# Fitting a minibinder to an acyl-CoA thioester hydrolase

An exposed β-strand poses a particular chemical problem: its backbone offers hydrogen bonds in a fixed geometry, while its small side chains give a partner little to grip. This site, on an acyl-CoA thioester hydrolase from Xanthomonadales, combines such a strand with a shallow apolar surface bordered by charges.

Target sequence: MSAIDEGIGAVALPLLARVPMAVRWGDLDAFNHVNNAAFLVYAQEARLAWLAGVEGAWFDETMMPVVAAAQVNYRRQLAWPARIAVELATKRMGNSSVTIAHRIVDEHDATVVYADGEVVMVWIDPASGRSVPLPPAIRAACQSSLESGATTSK

Starting minibinder, 94 residues: KSLKEKLEELEELFDDPEDRELFREFFESFEDVFEDVLEFFSDSDSGSGGDDYYQYSYFFEIFFDMLRVFLRENLFMPDEDIEEFMEKFEEILQ

Backbone model:
Amino acid sequence: MSAIDEGIGAVALPLLARVPMAVRWGDLDAFNHVNNAAFLVYAQEARLAWLAGVEGAWFDETMMPVVAAAQVNYRRQLAWPARIAVELATKRMGNSSVTIAHRIVDEHDATVVYADGEVVMVWIDPASGRSVPLPPAIRAACQSSLESGATTSK
Amino acid sequence: KSLKEKLEELEELFDDPEDRELFREFFESFEDVFEDVLEFFSDSDSGSGGDDYYQYSYFFEIFFDMLRVFLRENLFMPDEDIEEFMEKFEEILQ
Repeated sequence: MSAIDEGIGAVALPLLARVPMAVRWGDLDAFNHVNNAAFLVYAQEARLAWLAGVEGAWFDETMMPVVAAAQVNYRRQLAWPARIAVELATKRMGNSSVTIAHRIVDEHDATVVYADGEVVMVWIDPASGRSVPLPPAIRAACQSSLESGATTSK
Repeated sequence: KSLKEKLEELEELFDDPEDRELFREFFESFEDVFEDVLEFFSDSDSGSGGDDYYQYSYFFEIFFDMLRVFLRENLFMPDEDIEEFMEKFEEILQ
């Protein structure tokens, strides 16, 4: 398979998750194209599905995740009806943050890429307002994917 | 002004040395996050054709929200004093 775009346009790291989902009619603009904002929602839903499967606590009253930055590249228009999959991978891991890359592809043909991008997630202690180190469960989940690439120093 | 110079100026908003120390710890906890966000934008050049991309930083929104939490929950500042403080804080940060 010449999936060079997958190797070039996506980080060649083990996946954190692959989350299939259906485009909803309410996601569309007036021209039967998925609204650009909906791609952010698909990525968010995939991250939540991944987090729900993490072994151990990834949030509590002392540590809650928030998104500090986001980027999305719109590659191909997506219409309703369709089934897609969101593929997640760790791009880099900091002390209190992690950068999660995503690709939004056709559920049955990953060479059809609708969007790809990244977010920076940070963990915050809501009682103090301070950022806090990544929960151990999150660090463990992301570590194996990241070990095949260079750790970014600050 | 450098970030260090702004921190020194911001610390002067607090009279109590214990409050200054707590604020310094609060502020420094976000230095790593800020650096990660900066690197994200440096490394995330997509090279997308046309203007078919979206890129946004939520850092300052988060930082100011968390600063309000810090003032209220850790320094026990009344709500009306928090808003006055935030005005002074934002003025210095500009």

Every structure and binding outcome here is a prediction, with no experimental measurement behind it.

In the starting model, the binder's residues 52–59 run alongside the target's A68–Y74 through backbone hydrogen bonds. Binder helix 2 crosses the neighboring sheet and reaches the loop carrying target R130, while helix 3 lies against target V66, A68 and I124. Each candidate is made from, and compared with, the incumbent, meaning the best design so far. Mutations always refer to the binder.

## Helix 2 and the paired strand

E39R is a probable wash for predicted binding. Binder E39 forms a salt bridge with target R92, and arginine replaces it with contact between like charges. That sounds costly, but exposed ion pairs are often worth little, and contact between the long side chains may compensate. The starting design remains the incumbent.

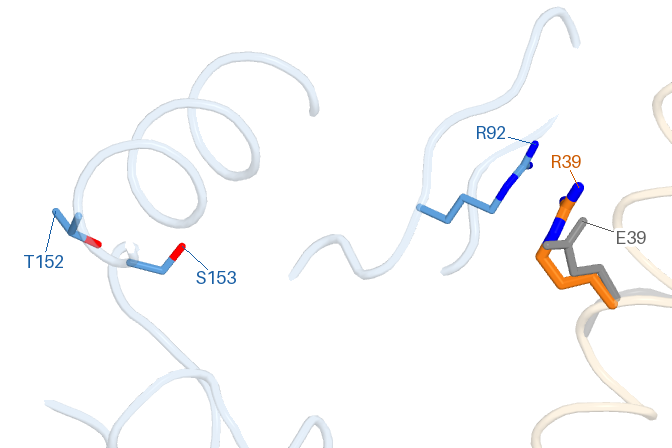
E39R near target R92, with the old side chain in gray, the new one in orange and target residues in blue. The close-ups each come from a single predicted structure, whose polar contacts are dashed; only those that persist from model to model count as bonds in the text.

F26Q/D36W/Q55F is worth a look, because it severely impairs predicted binding. In the incumbent, F26 rests against target G129 and R130, D36 pairs with target R92 and hydrogen-bonds to S97, and Q55 touches target Q71. The candidate cannot be placed reliably. Losing an aromatic contact or putting a bulky ring in a polar spot could be responsible, but the effects cannot be separated.

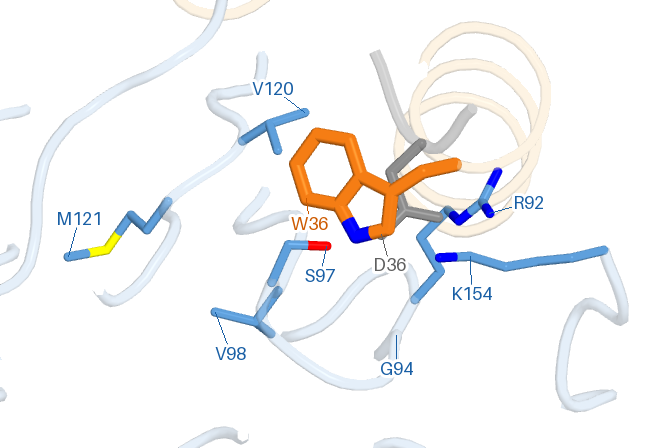
D36W, laid onto the earlier design's pose, near target R92, S97 and V120.

In terms of predicted binding, S29F/Y53F/Y56V is a long step backward from the incumbent. Binder S29 hydrogen-bonds with target S131, Y53 lies against target N73, and the Y56 backbone pairs with target A70. Again, no trustworthy pose emerges. Phenylalanine might crowd the close approach to S131, though either strand mutation could contribute.

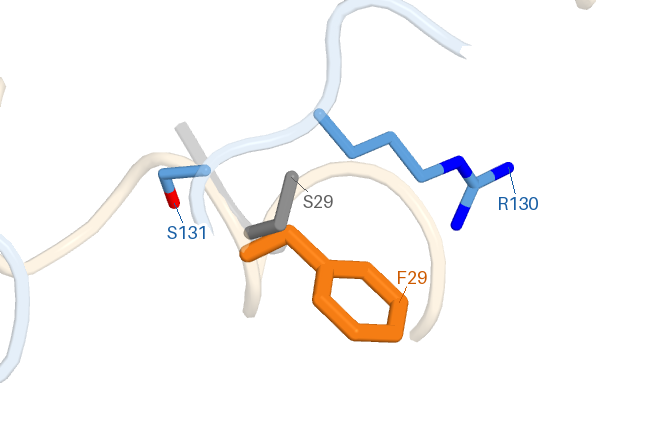
S29F beside target R130 and S131.

For Y54E/Q55G/Y56L, predicted affinity comes back flat. All three positions lose steady contact, giving up backbone bonds to target V72 and A70 and side-chain contacts with L40, Q71 and Y74. Neighboring backbone pairing also lapses, while binder F59 gains contact with target A68. The contacts do not explain why so much loss is tolerated, and the incumbent stays.

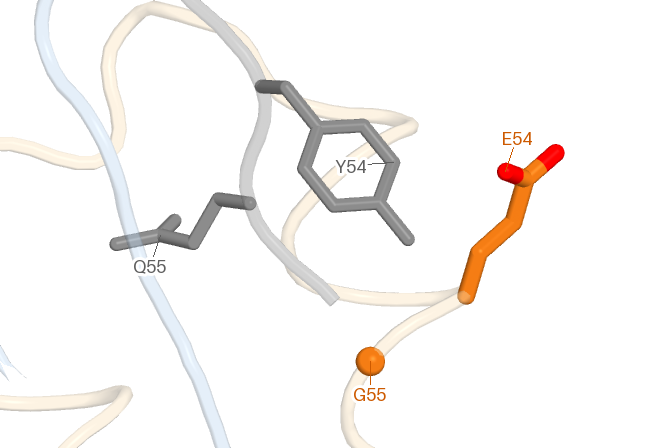
Y54E and Q55G, with the old binder laid onto the new pose and no target residue close enough to draw.

## The apolar face of the sheet

The predicted binding outcome for I62F, against the incumbent, is a loss. Isoleucine in helix 3 fits against target V66 and A68, whereas phenylalanine keeps V66 but trades A68 for I124. Binder D32 gains hydrogen bonds to the target backbone at N95 and S96, but binder D36 loses its salt bridge to R92 and the binder's strand loses contact with L40 and Q71. The larger ring may be disturbing how the whole binder sits.

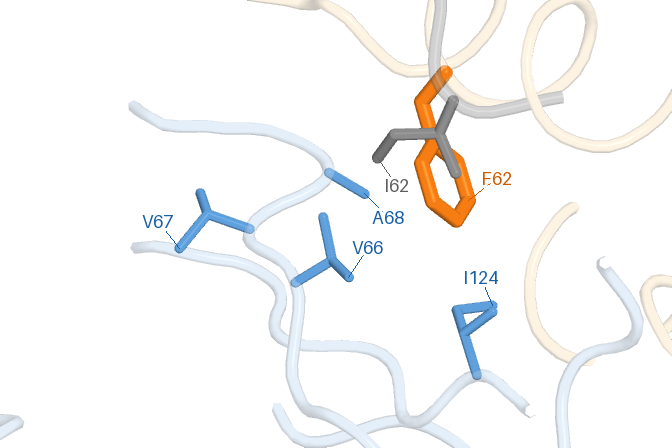
I62F among target V66, V67, A68 and I124.

Think of F40M as an upgrade to predicted binding. Phenylalanine in helix 2 covers target A69, A70, Q71, T99, E118 and V120. Methionine gives up Q71 and T99, keeps the rest and reaches V119. Its flexible, apolar chain probably follows this shallow surface better than a rigid ring can. F40M is carried forward in the new incumbent.

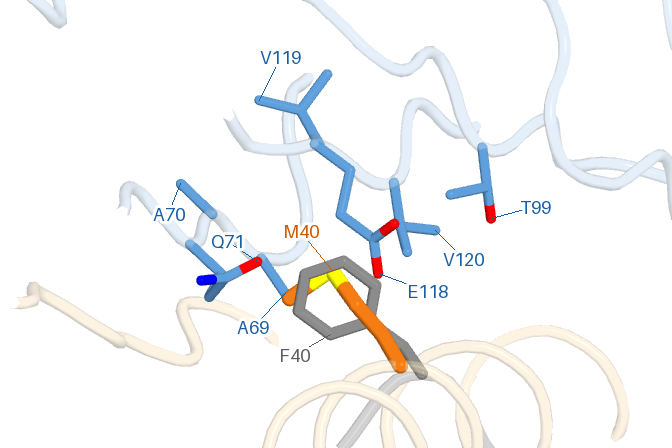
F40M against target A69, A70, Q71, E118, V119 and V120.

## The R130 loop and the strand edge

E25I is a probable impairment to predicted binding. Binder E25 makes a salt bridge with target R130, and isoleucine can touch that arginine but cannot complement its charge. Binder N74 also loses its hydrogen bond to the backbone of target S128. This ion pair appears to matter more than the one at binder position 39.

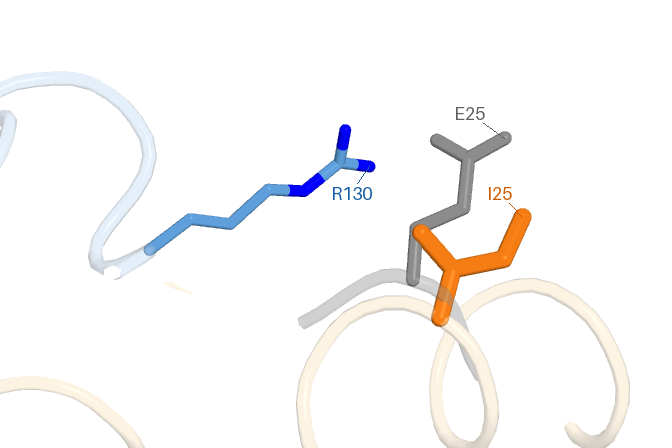
E25I beside target R130.

S29G/D52M/Y56L deserves attention because it weakens predicted binding. Glycine keeps the backbone bond to target S131 but lacks serine's hydroxyl bond. Binder positions 52 and 56 lose their backbone pairing with target Y74 and A70, and Y54 comes away from target V72 and L40. A loosened strand is a tempting explanation, but similar losses were tolerated in Y54E/Q55G/Y56L, so the cause remains uncertain.

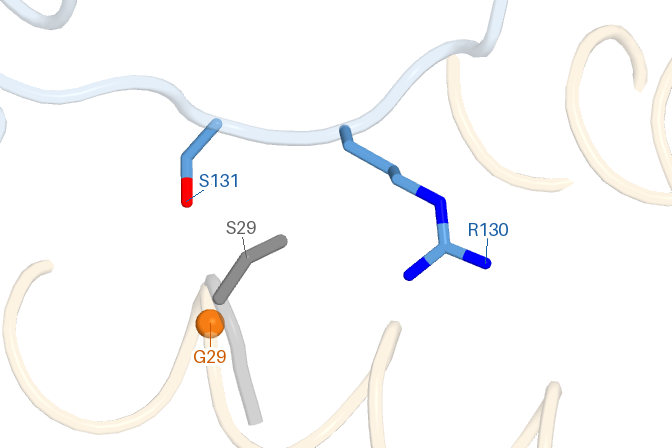
S29G beside target R130 and S131.

As far as predicted binding goes, F41N/F59L/N74I is a step backward from the incumbent. Position 41 loses its apolar contact with target A69, while leucine at 59 preserves the backbone bond to target A68. Isoleucine at 74 still touches target S128 but has no amide to hydrogen-bond with it. Binder D43 also ends up near the like-charged target E118. Any of these shifts could contribute.

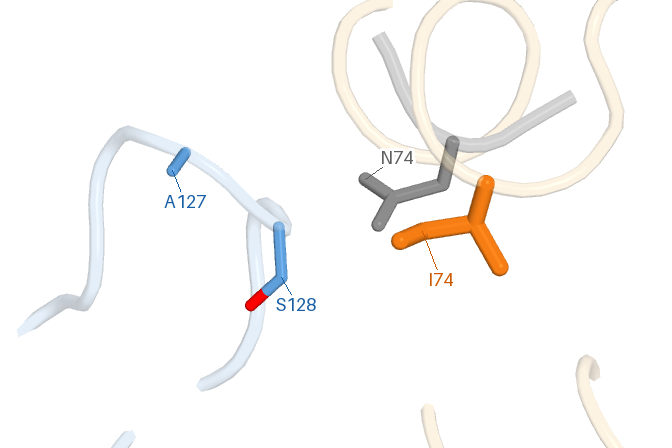
N74I beside target A127 and S128.

The affinity prediction for Y53E reads flat. The binder's tyrosine lies against target N73, and glutamate instead hydrogen-bonds to target Q71. This polar stretch seems to accept either kind of contact about equally. The incumbent keeps Y53.

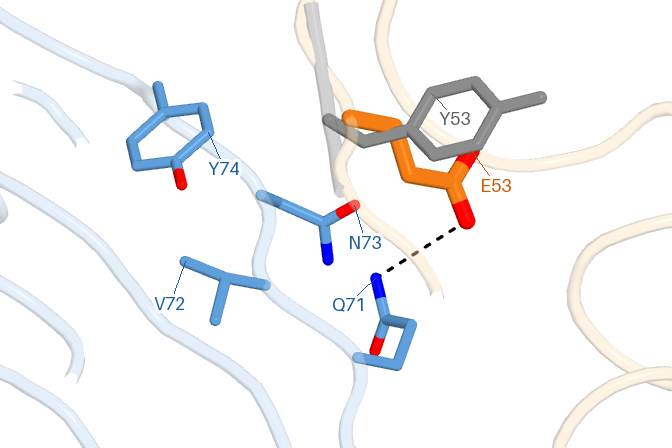
Y53E alongside target Q71, V72, N73 and Y74.

Compared with the incumbent, the predicted outcome for F26E/D32Y/Y54V is a heavy loss. Beforehand, F26 covers target G129 and R130, D32 only grazes target N95, and Y54 pairs with target V72 while touching L40 and Y74. Afterward, the model finds no dependable pose. Both candidates that make position 26 polar fare very poorly, which suggests the ring matters, although neither isolates it.

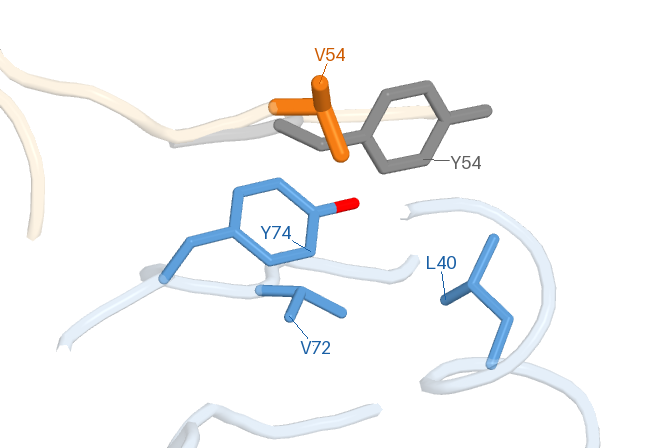
Y54V near target L40, V72 and Y74.

Consider F59N a downgrade to predicted binding. Binder F59 bonds to target A68 through its backbone, which any residue might seem able to do. Yet asparagine only brushes A68 and A69, and binder Y58 loses its own backbone bond to A68. Since leucine preserved the bond at 59, a hydrophobic side chain may help hold the start of helix 3 in position.

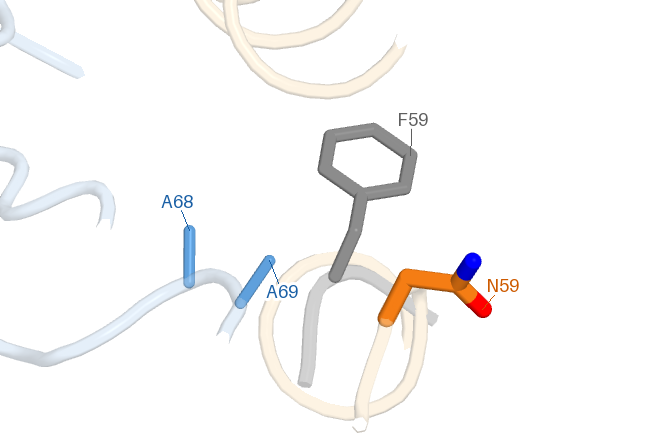
F59N near target A68 and A69, with the old binder laid onto the new pose.

Y54Q is a probable improvement in predicted binding. Glutamine retains tyrosine's backbone pairing with target V72 and its contact with Y74. It gives up target L40, which binder Y56 now reaches instead. The slimmer side chain may make room for its neighbor's ring without disrupting the strand. Y54Q joins F40M in the incumbent.

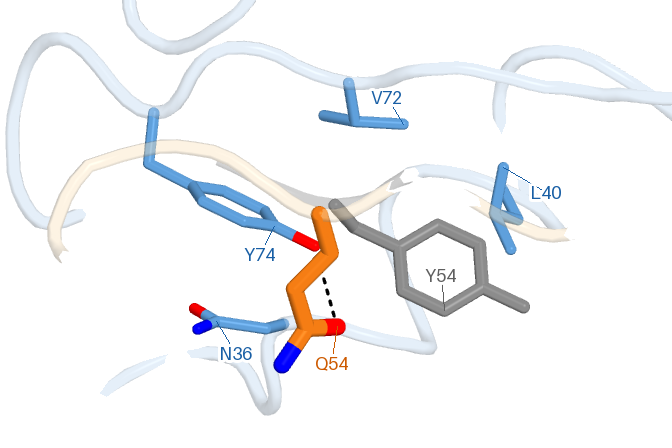
Y54Q among target N36, L40, V72 and Y74.

## Helices 2 and 3 across the sheet and loop

L7M/E39R/M66N is instructive because it greatly impairs predicted binding. Position 7 has no lasting target contact before or after, and R39 again replaces a salt bridge with like-charge contact at target R92. Binder M66 spans target I124 and G129, but the shorter, polar asparagine keeps only G129. With E39R neutral on its own earlier, uncovering I124 is the leading suspect, though M66N is not isolated here.

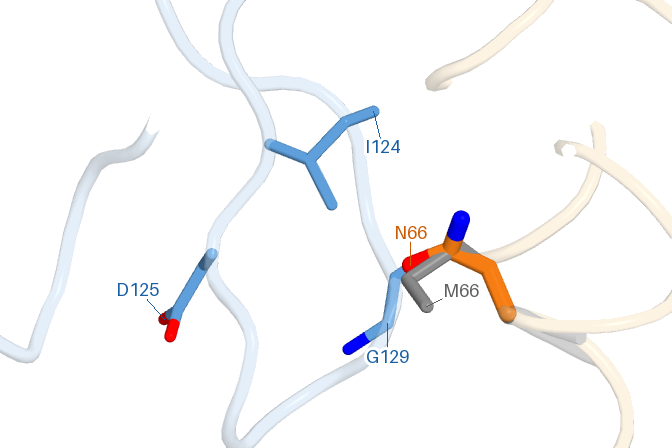
M66N near target I124, D125 and G129.

In terms of predicted binding, S29G/E39R/D43E improves on the incumbent. Glycine gives up serine's hydrogen bonds to target S131, only skimming it and S96. R39 lies against target R92 in place of the salt bridge, and E43 keeps aspartate's ion pair with target K91 using a longer side chain. Elsewhere, binder Q55 gains a hydrogen bond to target Q71, V69 reaches target S128, and N74 bonds to target R130, while F30 loses target G129.

A subtle reseating may account for the gain, but no single mutation can take the credit. All three are carried forward.

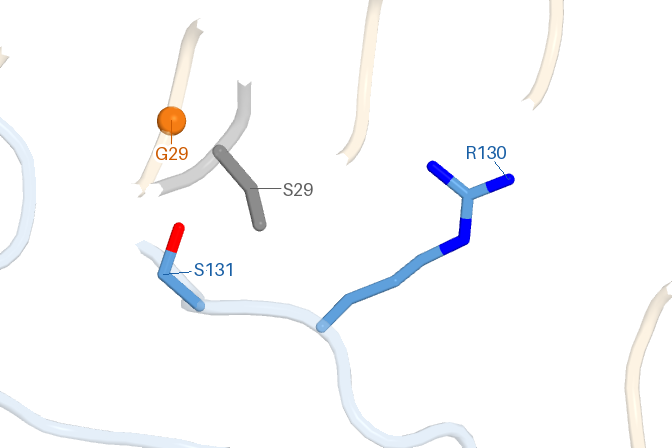
S29G next to target R130 and S131.

For F30W, predicted affinity goes down. Binder F30 nestles against target I124, R130 and S131. Tryptophan leaves R130, reaches V122 and adds a hydrogen bond to the backbone of G129. However, binder E25 loses its salt bridge with R130, and binder D52 loses its backbone bond to target Y74. The larger ring seems to buy local contacts at the expense of the overall fit.

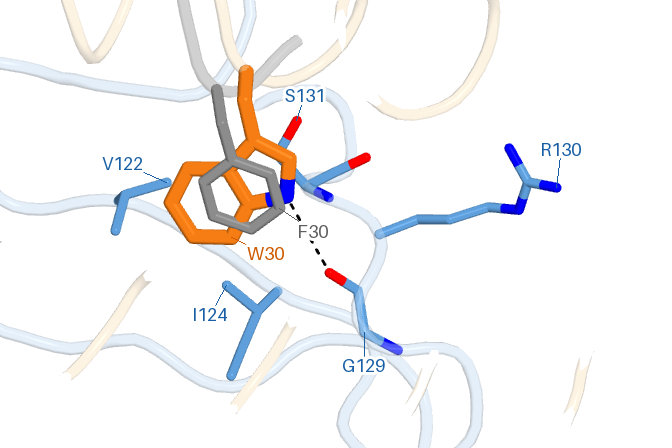
F30W among target V122, I124, G129, R130 and S131.

With the incumbent as reference, the predicted outcome for F30W/G47V/D79E is a loss. Positions 47 and 79 make no stable target contact in either form. Tryptophan makes the same exchange as before, binder E25 and D52 lose the same bonds, and M40 slips off target V120. The repeated pattern points to F30W as the likely cause.

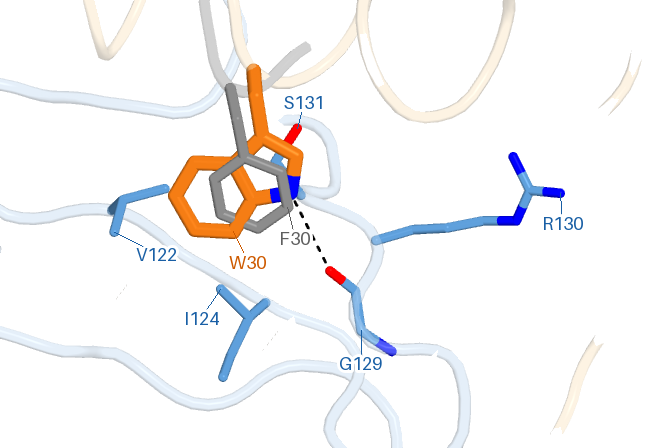
F30W from the combined candidate, near target V122, I124, G129, R130 and S131.

Think of D52F/M66N/N74E as a major downgrade to predicted binding. The pose shifts, and position 52 abandons its pairing with target Y74 to lie against A69 and Q71. Asparagine at 66 exchanges methionine's contacts with target I124 and G129 for a hydrogen bond to the S128 backbone. Glutamate at 74 loses the bonds to target S128 and R130, and binder E25 and F26 lose their original contacts with R130. M66N again accompanies a large drop, though it shares suspicion with its partners.

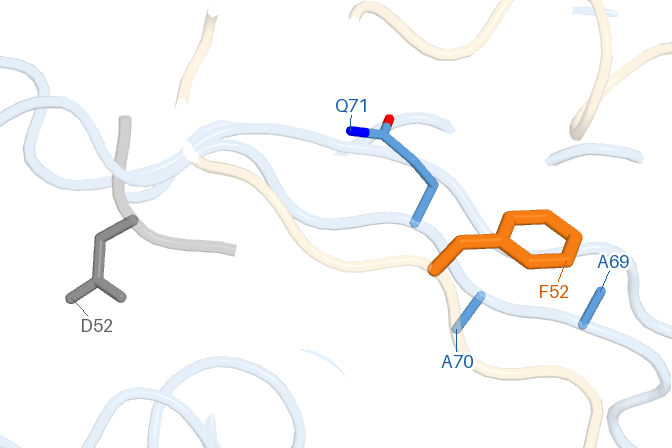
D52F near target A69, A70 and Q71, with the old binder laid onto the new pose.

## The assembled interface

The best design overall carries S29G/E39R/F40M/D43E/Y54Q. It is predicted to bind far better than the starting design, with a confidently modelled interface.

Final sequence: KSLKEKLEELEELFDDPEDRELFREFFEGFEDVFEDVLRMFSESDSGSGGDDYQQYSYFFEIFFDMLRVFLRENLFMPDEDIEEFMEKFEEILQ

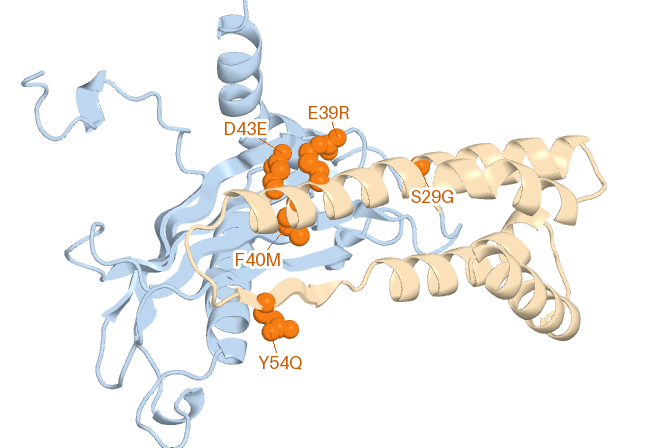
The final complex, with the target in pale blue, the binder in pale orange and side chains that differ from the start as orange spheres.

The predictions favor apolar side chains sized to a shallow surface. Binder M40 spreads across target A69–Q71 and E118–V120, I62 fits against target V66 and A68, and F30 meets target I124. Binder F26 and M66 also look worth preserving beside target G129, although that evidence comes from combined mutations.

Along the target's exposed strand, the favored design pairs backbones through binder D52, Q54, Y56, Y58 and F59, even though one candidate tolerates losing much of that pairing. Glutamine suits position 54, with Y56 covering target L40. A hydrophobic residue appears to suit 59, while 53 accepts tyrosine or glutamate.

At the rim, the predictions favor an acid at binder 25 facing target R130. The best design also retains acids at 36 and 43, facing target R92 and K91, and asparagine at 74 to bond with the loop. Position 39 tolerates either charge, and 29 can be as small as glycine. The predictions argue against larger rings at 30 and 62, an apolar replacement at 25, asparagine at 59 and, less certainly, polar residues at 26 and 66.